Mutations in an antibody Fv against an antitoxin VbhA domain-containing protein

An arginine projects from a helix of the target, an antitoxin VbhA domain-containing protein, and meets both chains of the starting antibody Fv. The site around it is mostly helical and mixes aliphatic side chains with polar and charged ones.

Target sequence: MQKRRSRADVIVGAIQSDLSLAIIRARNRQLRSPMLDDRIRESGYIDGLLRAQMIISKYGDYRI

Starting design: VH: EVQLVQSGAEVKKPGSSVKVSCKASGGSFGNYLISWVRQAPGQGLEWMGVIPPSSQAADYAQKFQGRVTITADESTSTAYMELSSLRSEDTAVYYCARVASGIWLVPLGYWGQGTLVTVSS VL: NFMLTQPHSVSESPGKTVTISCTRSSGSIGDYYVQWYQQRPGSAPTTVIYRYDKRPSGVPDRFSGSIDSSSNSASLTISGLKTEDEADYYCQSVGSSNMISVFGGGTKLTVL

Backbone model:
């Protein structure tokens, strides 16, 4: 089978899940932030995390 | 092989709430995210929100903020989507999807069969 | 916020090639992965392309994906069209603003 659950795939998947959780937490902070500057900073932080996910995706076979 | 099995069709009145379940059979959620997507009759796909089941920290599309609650029960491998204050325009098929890649908010891989929710007076 | 714009419909004859576009309204197409989903009537969507140009196992190699930074768009190309390819096709991508995940409006492919 193409089980796609090698040790590397498990590790990359775990890293991607942690990054996704950080994105969710940043979005929740952003929604509660009263200051525009803080909301802009969270947007940049979220974009950085999305780019990290794209970079990391090159090094693992986390397949469908 | 993982399958996502959703609860059955529902008919609801305006102003009420609906709670749709999504159970992963043949496995667990693991480190995956569960995303919810709906499709009104004859219309396109619309993202609603997402949850990493291990954390209960959900995120929602702005359109649904305040009306949708997404939760998960890791022990039963079941995610839930509850939509309140229903209107006729909420009539749609509601899908859950597991994010296979771990990449945030991408419903890759496994989709549930869909749950038709009809909101009529 | 950003939008993904697709043509409403495209049509082509069996054996020919069709390309479905997906134009991103803000942010660079090359900074956020694009996925493509196929949905036959009465069925849940299935993934035909992920991460711009990757095919899931079981998807024929006549399905391909690409991006073009000059038009800020992604494309799904289906060569050797078969009648079974007749379906709705959706692109999808992500962003950092108020809309983290966005689907295009969908394209109905008719194979005549």
């Amino acid at each position: 089978m193409q089980k796609r659950r090698s040790r590397a795939d498990v590790i990359v998947g775990a890293i991607q899940s942690d990054l996704s959780l950080a994105i969710i937490r940043a979005r929740n902070r952003q929604l509660r932030s009263p200051m525009l500057d803080d909301r802009i900073r969270e947007s940049g932080y979220i974009d950085g995390l999305l780019r990290a996910q794209m970079i990391i995706s090159k090094y693992g076979d986390y397949r469908i | 092989e993982v399958q996502l099995v959703q609860s059955g069709a529902e008919v609801k009145k305006p102003g009420s709430s609906v709670k749709v379940s999504c159970k992963a059979s043949g496995g667990s959620f693991g480190n995956y995210l569960i995303s919810w997507v709906r499709q009104a009759p004859g219309q396109g796909l619309e993202w609603m929100g997402v949850i990493p089941p291990s954390s209960q920290a959900a995120d929602y599309a702005q359109k649904f903020q305040g009306r949708v609650t997404i939760t998960a029960d890791e022990s039963t491998s079941t995610a839930y989507m509850e939509l309140s204050s229903l209107r006729s325009e909420d009539t749609a098929v509601y899908y859950c999807a597991r994010v296979a890649s771990g990449i945030w908010l991408v419903p890759l891989g496994y989709w549930g069969q869909g749950t038709l929710v009809t909101v009529s007076s | 916020n950003f939008m993904l714009t697709q043509p409403h419909s495209v049509s082509e004859s069996p054996g020919k090639t069709v390309t479905i576009s997906c134009t991103r309204s803000s942010g660079s197409i090359g900074d956020y992965y694009v996925q493509w989903y196929q949905q036959r009537p009465g069925s849940a969507p299935t993934t035909v392309i992920y991460r711009y140009d990757k095919r899931p196992s079981g998807v024929p190699d006549r399905f391909s994906g690409s991006i073009d930074s000059s038009s800020n768009s992604a494309s799904l190309t289906i060569s050797g069209l078969k009648t079974e390819d007749e379906a709705d096709y959706y692109c999808q991508s992500v962003g950092s603003s108020n809309m983290i995940s966005v689907f295009g409006g969908g394209t109905k492919l008719t194979v005549l």

That arginine is target R27. Residues are numbered sequentially along each chain, not by an antibody numbering scheme. All structures and outcomes here come from computation, and none is measured in an experiment. Each trial modifies the baseline, meaning the best design so far.

1. Heavy-chain N31H and D59E together give a large predicted loss of binding. In the baseline, heavy-chain D59 in CDR-H2 forms a salt bridge with target R27 and rests against target I24, while heavy-chain N31 in CDR-H1 only grazes target G13, A14 and S17. The variant cannot be placed reliably on the target, so its contacts are unknown. Glutamate keeps the charge, but its extra methylene may spoil the salt bridge geometry; the histidine could also contribute. The starting design remains the baseline.

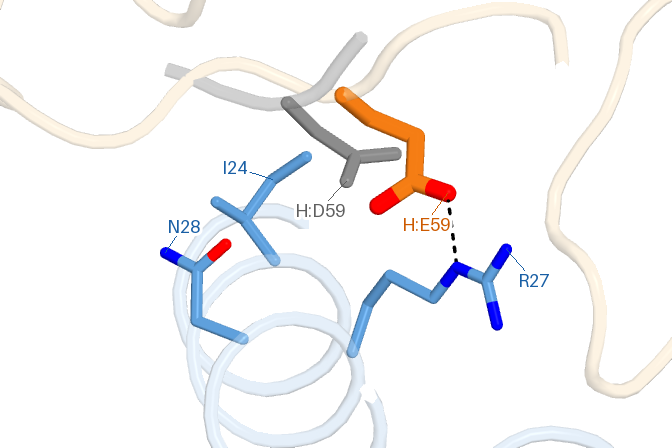
Heavy-chain D59E beside target I24, R27 and N28, with the old side chain in gray, the new one in orange and target residues in blue. Dashes in these pictures mark polar contacts in a single prediction; the discussion ignores those that don't recur across predictions.

2. For the variant with heavy-chain L33T and light-chain N98D, predicted binding stays about the same. The smaller threonine in CDR-H1 gives up a glancing contact with target S20. The aspartate in CDR-L3 brushes target R27 as the asparagine does, forming no salt bridge despite its complementary charge. Elsewhere, heavy-chain I103 gains packing with target Q16, heavy-chain D59 loses it with target I24, and light-chain R51 loses a hydrogen bond to target S57. Neither mutation is kept.

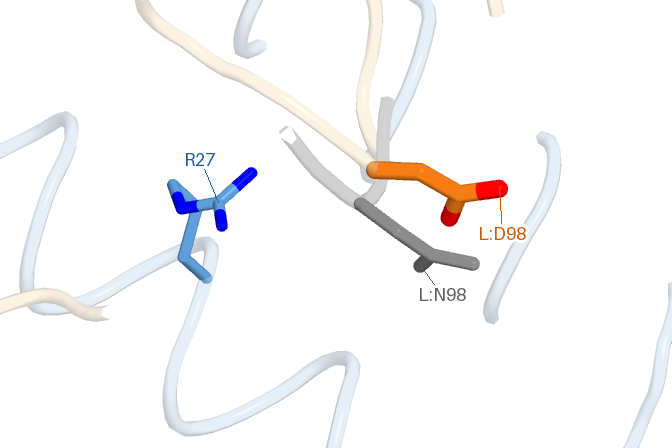
Light-chain N98D with target R27.

3. Against the baseline, light-chain D31W and I100Y are predicted to make a poorer binder. Light-chain D31 in CDR-L1 forms a salt bridge with target R51, and light-chain I100 in CDR-L3 lies against target R27. The variant has no dependable pose. Tryptophan cannot replace the charge pairing, and tyrosine may be too bulky for the isoleucine's space, so either could be responsible. Both are dropped.

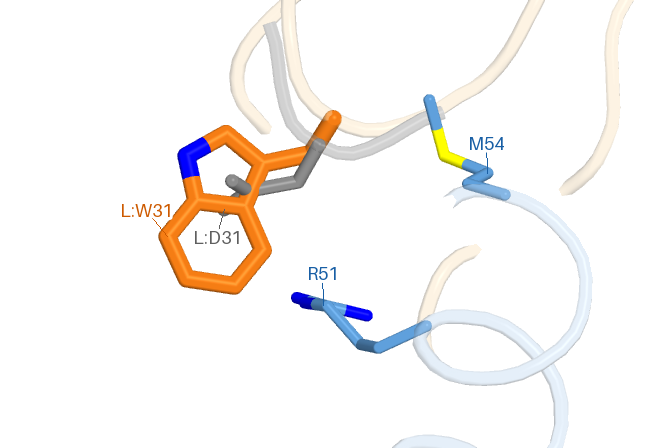
Light-chain D31W with target R51 and M54.

4. The computed outcome of heavy-chain S101K with light-chain S96Y is no real change in binding. The tyrosine in CDR-L3 extends the serine's contact with target D47 to target S43 and I46, while the lysine in CDR-H3 only skims the target, like the serine it replaces. Light-chain R51 loses a hydrogen bond to target S57. The broader packing brings no net benefit in this pair, and the baseline stands.

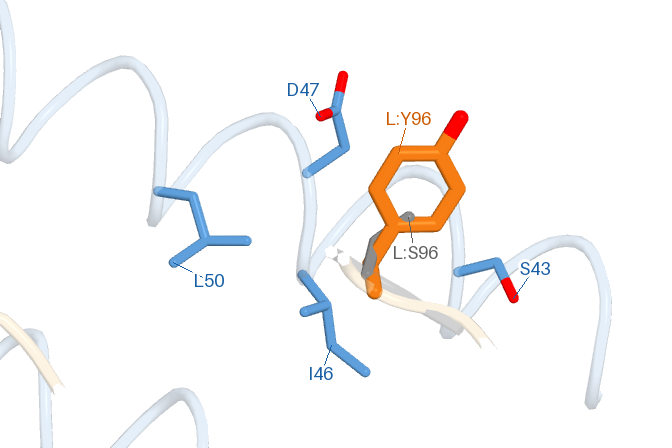
Light-chain S96Y with target S43, I46, D47 and L50.

5. With light-chain Y33F and S96D, binding is expected to deteriorate. Light-chain Y33 in CDR-L1 lies against target M54 and hydrogen bonds to its backbone and to target S57. Phenylalanine lacks the hydroxyl for such bonds, and aspartate at light-chain position 96 would put a negative charge beside target D47. Both are plausible costs, but they are not tested separately and the variant's placement is uncertain. Neither is carried forward.

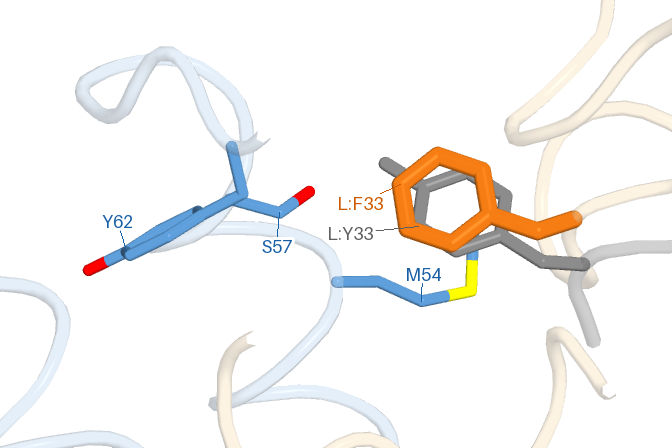
Light-chain Y33F with target M54, S57 and Y62.

6. Light-chain I100L is predicted to leave binding essentially unchanged. Moving the side chain's branch point shifts its packing from target R27 to target I23. This looks like an even trade of one contact for another, and the baseline keeps isoleucine.

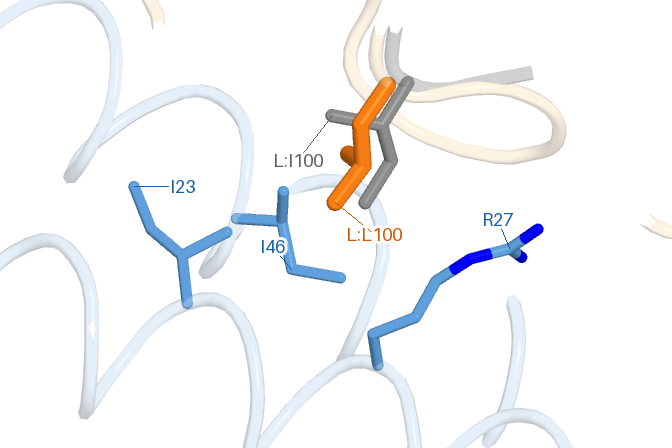
Light-chain I100L with target I23, R27 and I46.

7. Heavy-chain G109R and light-chain R51K bring no real change in modelled binding. The new arginine in CDR-H3 lies against target I64, which the glycine hardly reaches. In CDR-L2, lysine retains the hydrogen bond to the backbone of target S57 but loses the bond to its side chain and the packing against target S57 and Y62. Heavy-chain I103 also picks up target Q16. Gains and losses may cancel, and the pair is not kept.

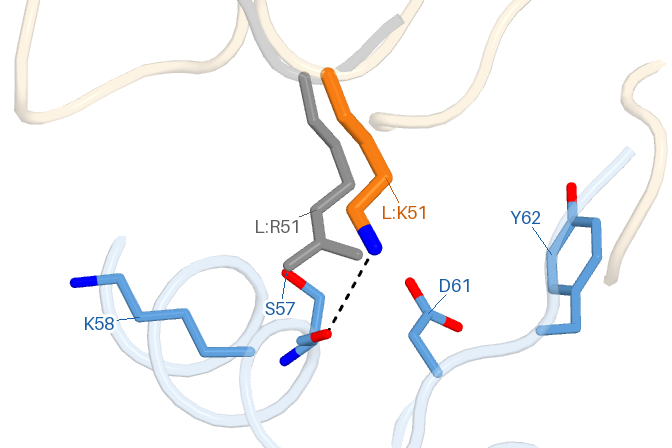
Light-chain R51K with target S57, K58, D61 and Y62.

8. For the light-chain S97P variant, predicted binding holds steady. Proline in CDR-L3 preserves the backbone hydrogen bond to target R27 and adds packing against target S43. In exchange, the backbone of heavy-chain Y60 loses its bond to target R27, and light-chain S96 no longer rests on target D47. The baseline is still the starting design.

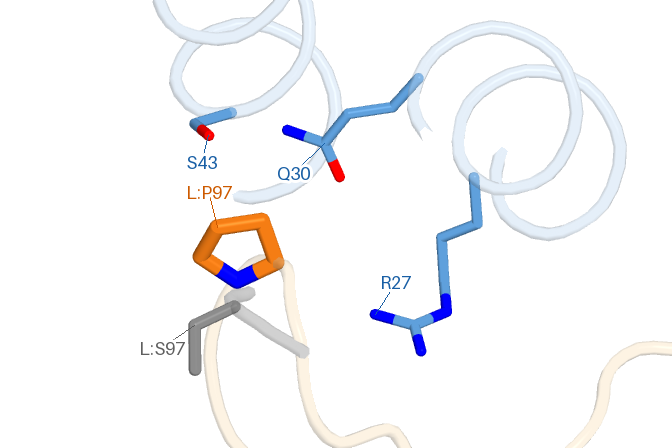
Light-chain S97P with target R27, Q30 and S43.

9. Heavy-chain D59E and R98Y are predicted to make a far poorer binder. Heavy-chain R98, at the base of CDR-H3, has no persistent target contact, though replacing it could disturb the loop. No reliable pose emerges. Both variants carrying heavy-chain D59E fare badly, which casts suspicion on lengthening the salt bridge partner of target R27, but that mutation is never tested alone. Both mutations are discarded.

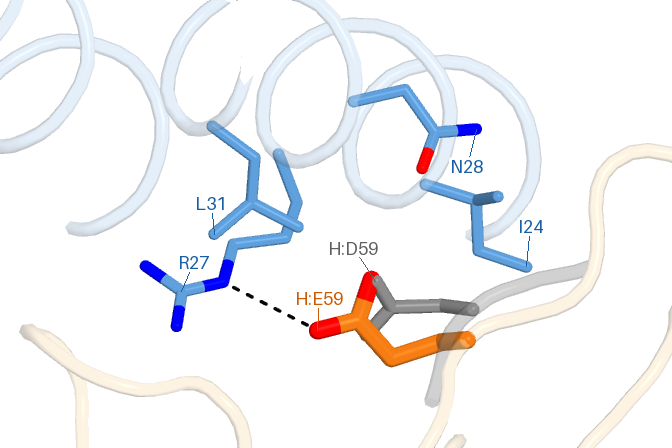
Heavy-chain D59E with target I24, R27, N28 and L31.

10. The predicted outcome of heavy-chain Y110K is no appreciable change in binding. The tyrosine at the end of CDR-H3 makes no consistent contact in this baseline, and lysine only grazes target I64. The backbone bond from heavy-chain Y60 to target R27 disappears again without evident cost. The tyrosine stays.

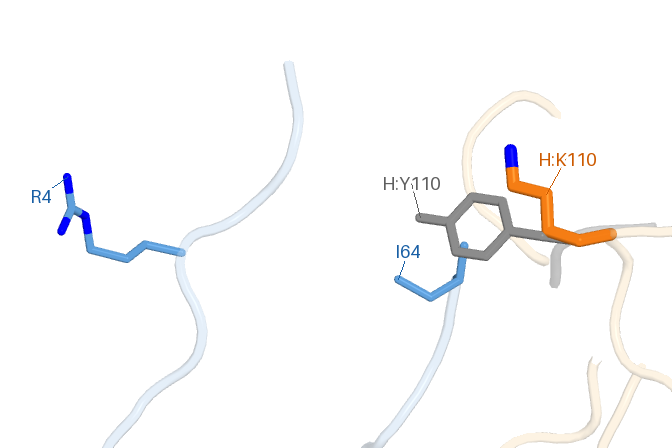
Heavy-chain Y110K with target R4 and I64.

11. With heavy-chain P52L and light-chain S97P, predicted binding improves. In CDR-H2, the old proline rests on target I24, whereas leucine reaches target L21. Heavy-chain A57 takes up packing against target I24 as heavy-chain D59 gives it up. Heavy-chain I103 gains target Q16, and heavy-chain Y60 loses its bond to target R27. The new light-chain proline only brushes target R27, Q30 and S43. Since that mutation alone is neutral in trial 8, the gain probably involves better coverage of the aliphatic patch by CDR-H2, though the two mutations may cooperate. Both enter the baseline.

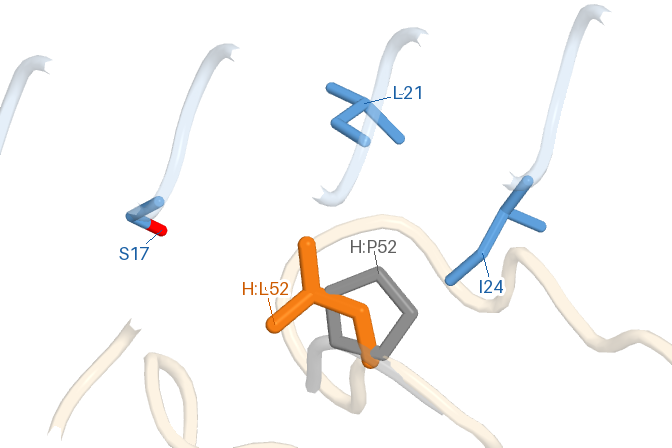
Heavy-chain P52L with target S17, L21 and I24.

12. Against the new baseline, heavy-chain L33I and light-chain N98R are predicted to give a weaker binder. The isoleucine keeps a faint contact with target S20 but not with target I24, and heavy-chain I103 loses its packing against target Y62. The arginine, like the asparagine, just reaches target R27. Repulsion between the arginines or a poorer fit of the branched isoleucine is possible, but these marginal contacts do not settle the cause. Neither is kept.

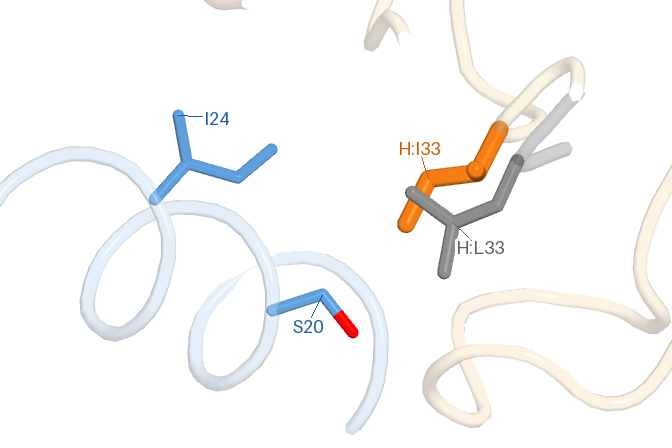
Heavy-chain L33I with target S20 and I24.

13. Heavy-chain N31R and L52Q produce no real change in computed binding. Glutamine trades the leucine's packing against target L21 for hydrogen bonds to the backbone and side chain of target S17. The arginine lies against that same serine and bonds to it through its own backbone, but brings a positive charge near target R5. The polar gains may offset the repulsion and lost hydrophobic contact. The baseline is unchanged.

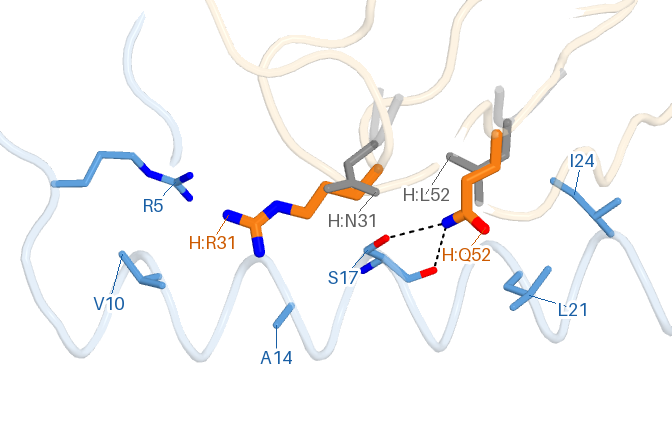
Heavy-chain L52Q and N31R with target R5, V10, A14, S17, L21 and I24.

14. For the heavy-chain I103S and W104I variant, binding is expected to improve. In the baseline's CDR-H3, I103 lies against target Q16 and Y62, and W104 against target L50. The serine keeps the contact with target Q16 and hydrogen bonds to target Q53. The new isoleucine meets target I23, and its backbone bonds to target S20 and Q53. Light-chain Y33 also gains packing against target S57. Smaller side chains may let the loop settle within reach of these polar groups, though the credit cannot be divided between them. Both are carried forward.

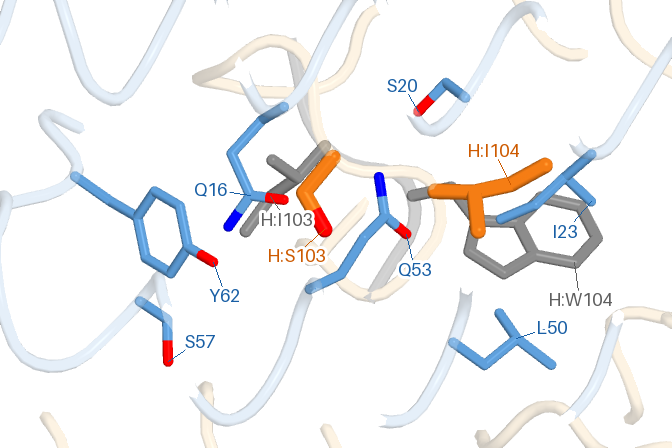
Heavy-chain W104I and I103S with target Q16, S20, I23, L50, Q53, S57 and Y62.

15. On this baseline, light-chain I100L is predicted to make a better binder. Leucine retains the isoleucine's contact with target R27 and adds target I23. Heavy-chain I104 gains packing against target L50, light-chain P97 against target I46 and light-chain T47 against target I64, while heavy-chain A100 loses it with target I64 and light-chain Y33 with target S57. The same mutation is neutral in trial 6, so its value depends on the intervening changes, perhaps the removal of the bulky heavy-chain W104 nearby. It joins the baseline.

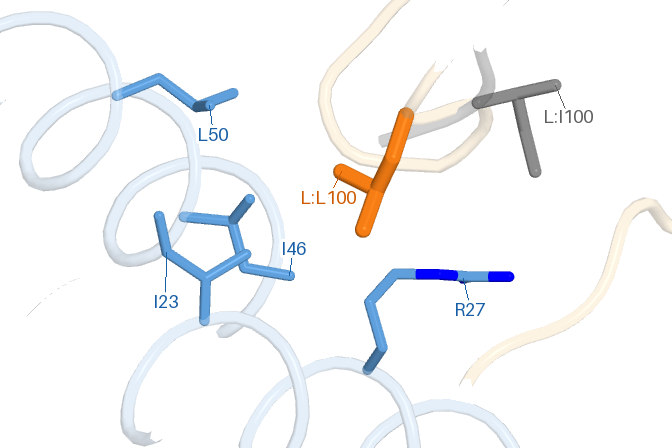
Light-chain I100L with target I23, R27, I46 and L50.

16. The outcome of light-chain L100F is a large loss of predicted binding. Where leucine fits against target I23 and R27, phenylalanine makes only slight contact with target I23. Light-chain P97 loses its packing against target I46 and D47, and light-chain N98 its hydrogen bond to target Q30. The rigid ring probably does not fit and displaces CDR-L3. Leucine is retained.

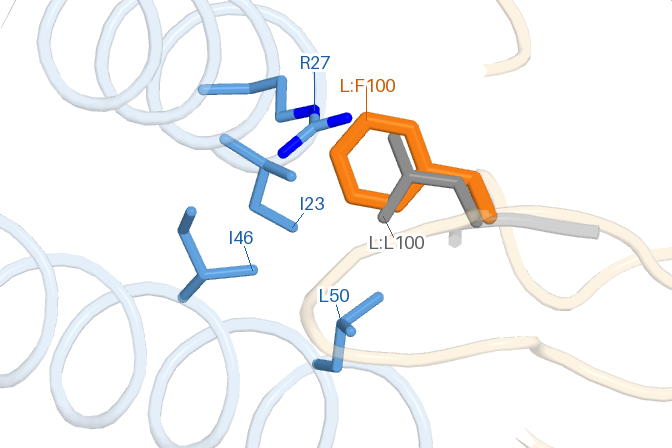
Light-chain L100F with target I23, R27, I46 and L50.

The best design is that of trial 15, carrying heavy-chain P52L, I103S and W104I with light-chain S97P and I100L. It is predicted to bind far better than the start, and its interface is modelled with confidence.

Final design: VH: EVQLVQSGAEVKKPGSSVKVSCKASGGSFGNYLISWVRQAPGQGLEWMGVILPSSQAADYAQKFQGRVTITADESTSTAYMELSSLRSEDTAVYYCARVASGSILVPLGYWGQGTLVTVSS VL: NFMLTQPHSVSESPGKTVTISCTRSSGSIGDYYVQWYQQRPGSAPTTVIYRYDKRPSGVPDRFSGSIDSSSNSASLTISGLKTEDEADYYCQSVGSPNMLSVFGGGTKLTVL

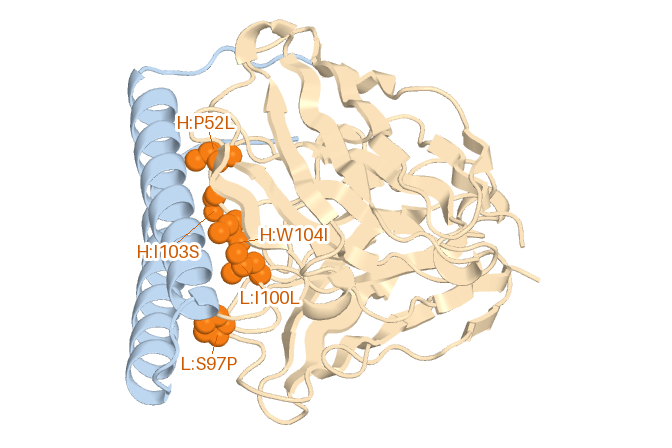
The final complex, with the target in pale blue, the binder in pale orange and the side chains that differ from the start as orange spheres.

The predictions favor medium-sized aliphatic side chains against this target's hydrophobic surfaces: heavy-chain I104 on target I23 and L50, light-chain L100 on target I23 and R27, and heavy-chain L52 on target L21. The last position also tolerates glutamine when paired with heavy-chain N31R. A small polar residue at heavy-chain 103 accompanies a CDR-H3 backbone that bonds to target S20 and Q53, and light-chain P97 covers target S43, I46 and D47.

Around this core, the favored design keeps aspartates at heavy-chain 59 and light-chain 31 to pair with target R27 and R51, and tyrosine at light-chain 33 to bond with target M54 and S57. The clearest thing to avoid is an aromatic ring at light-chain 100. On the weaker evidence of paired mutations, the predictions also disfavor lengthening heavy-chain D59, replacing light-chain D31 with tryptophan, removing the hydroxyl of light-chain Y33, and placing like charges beside target D47 or R27.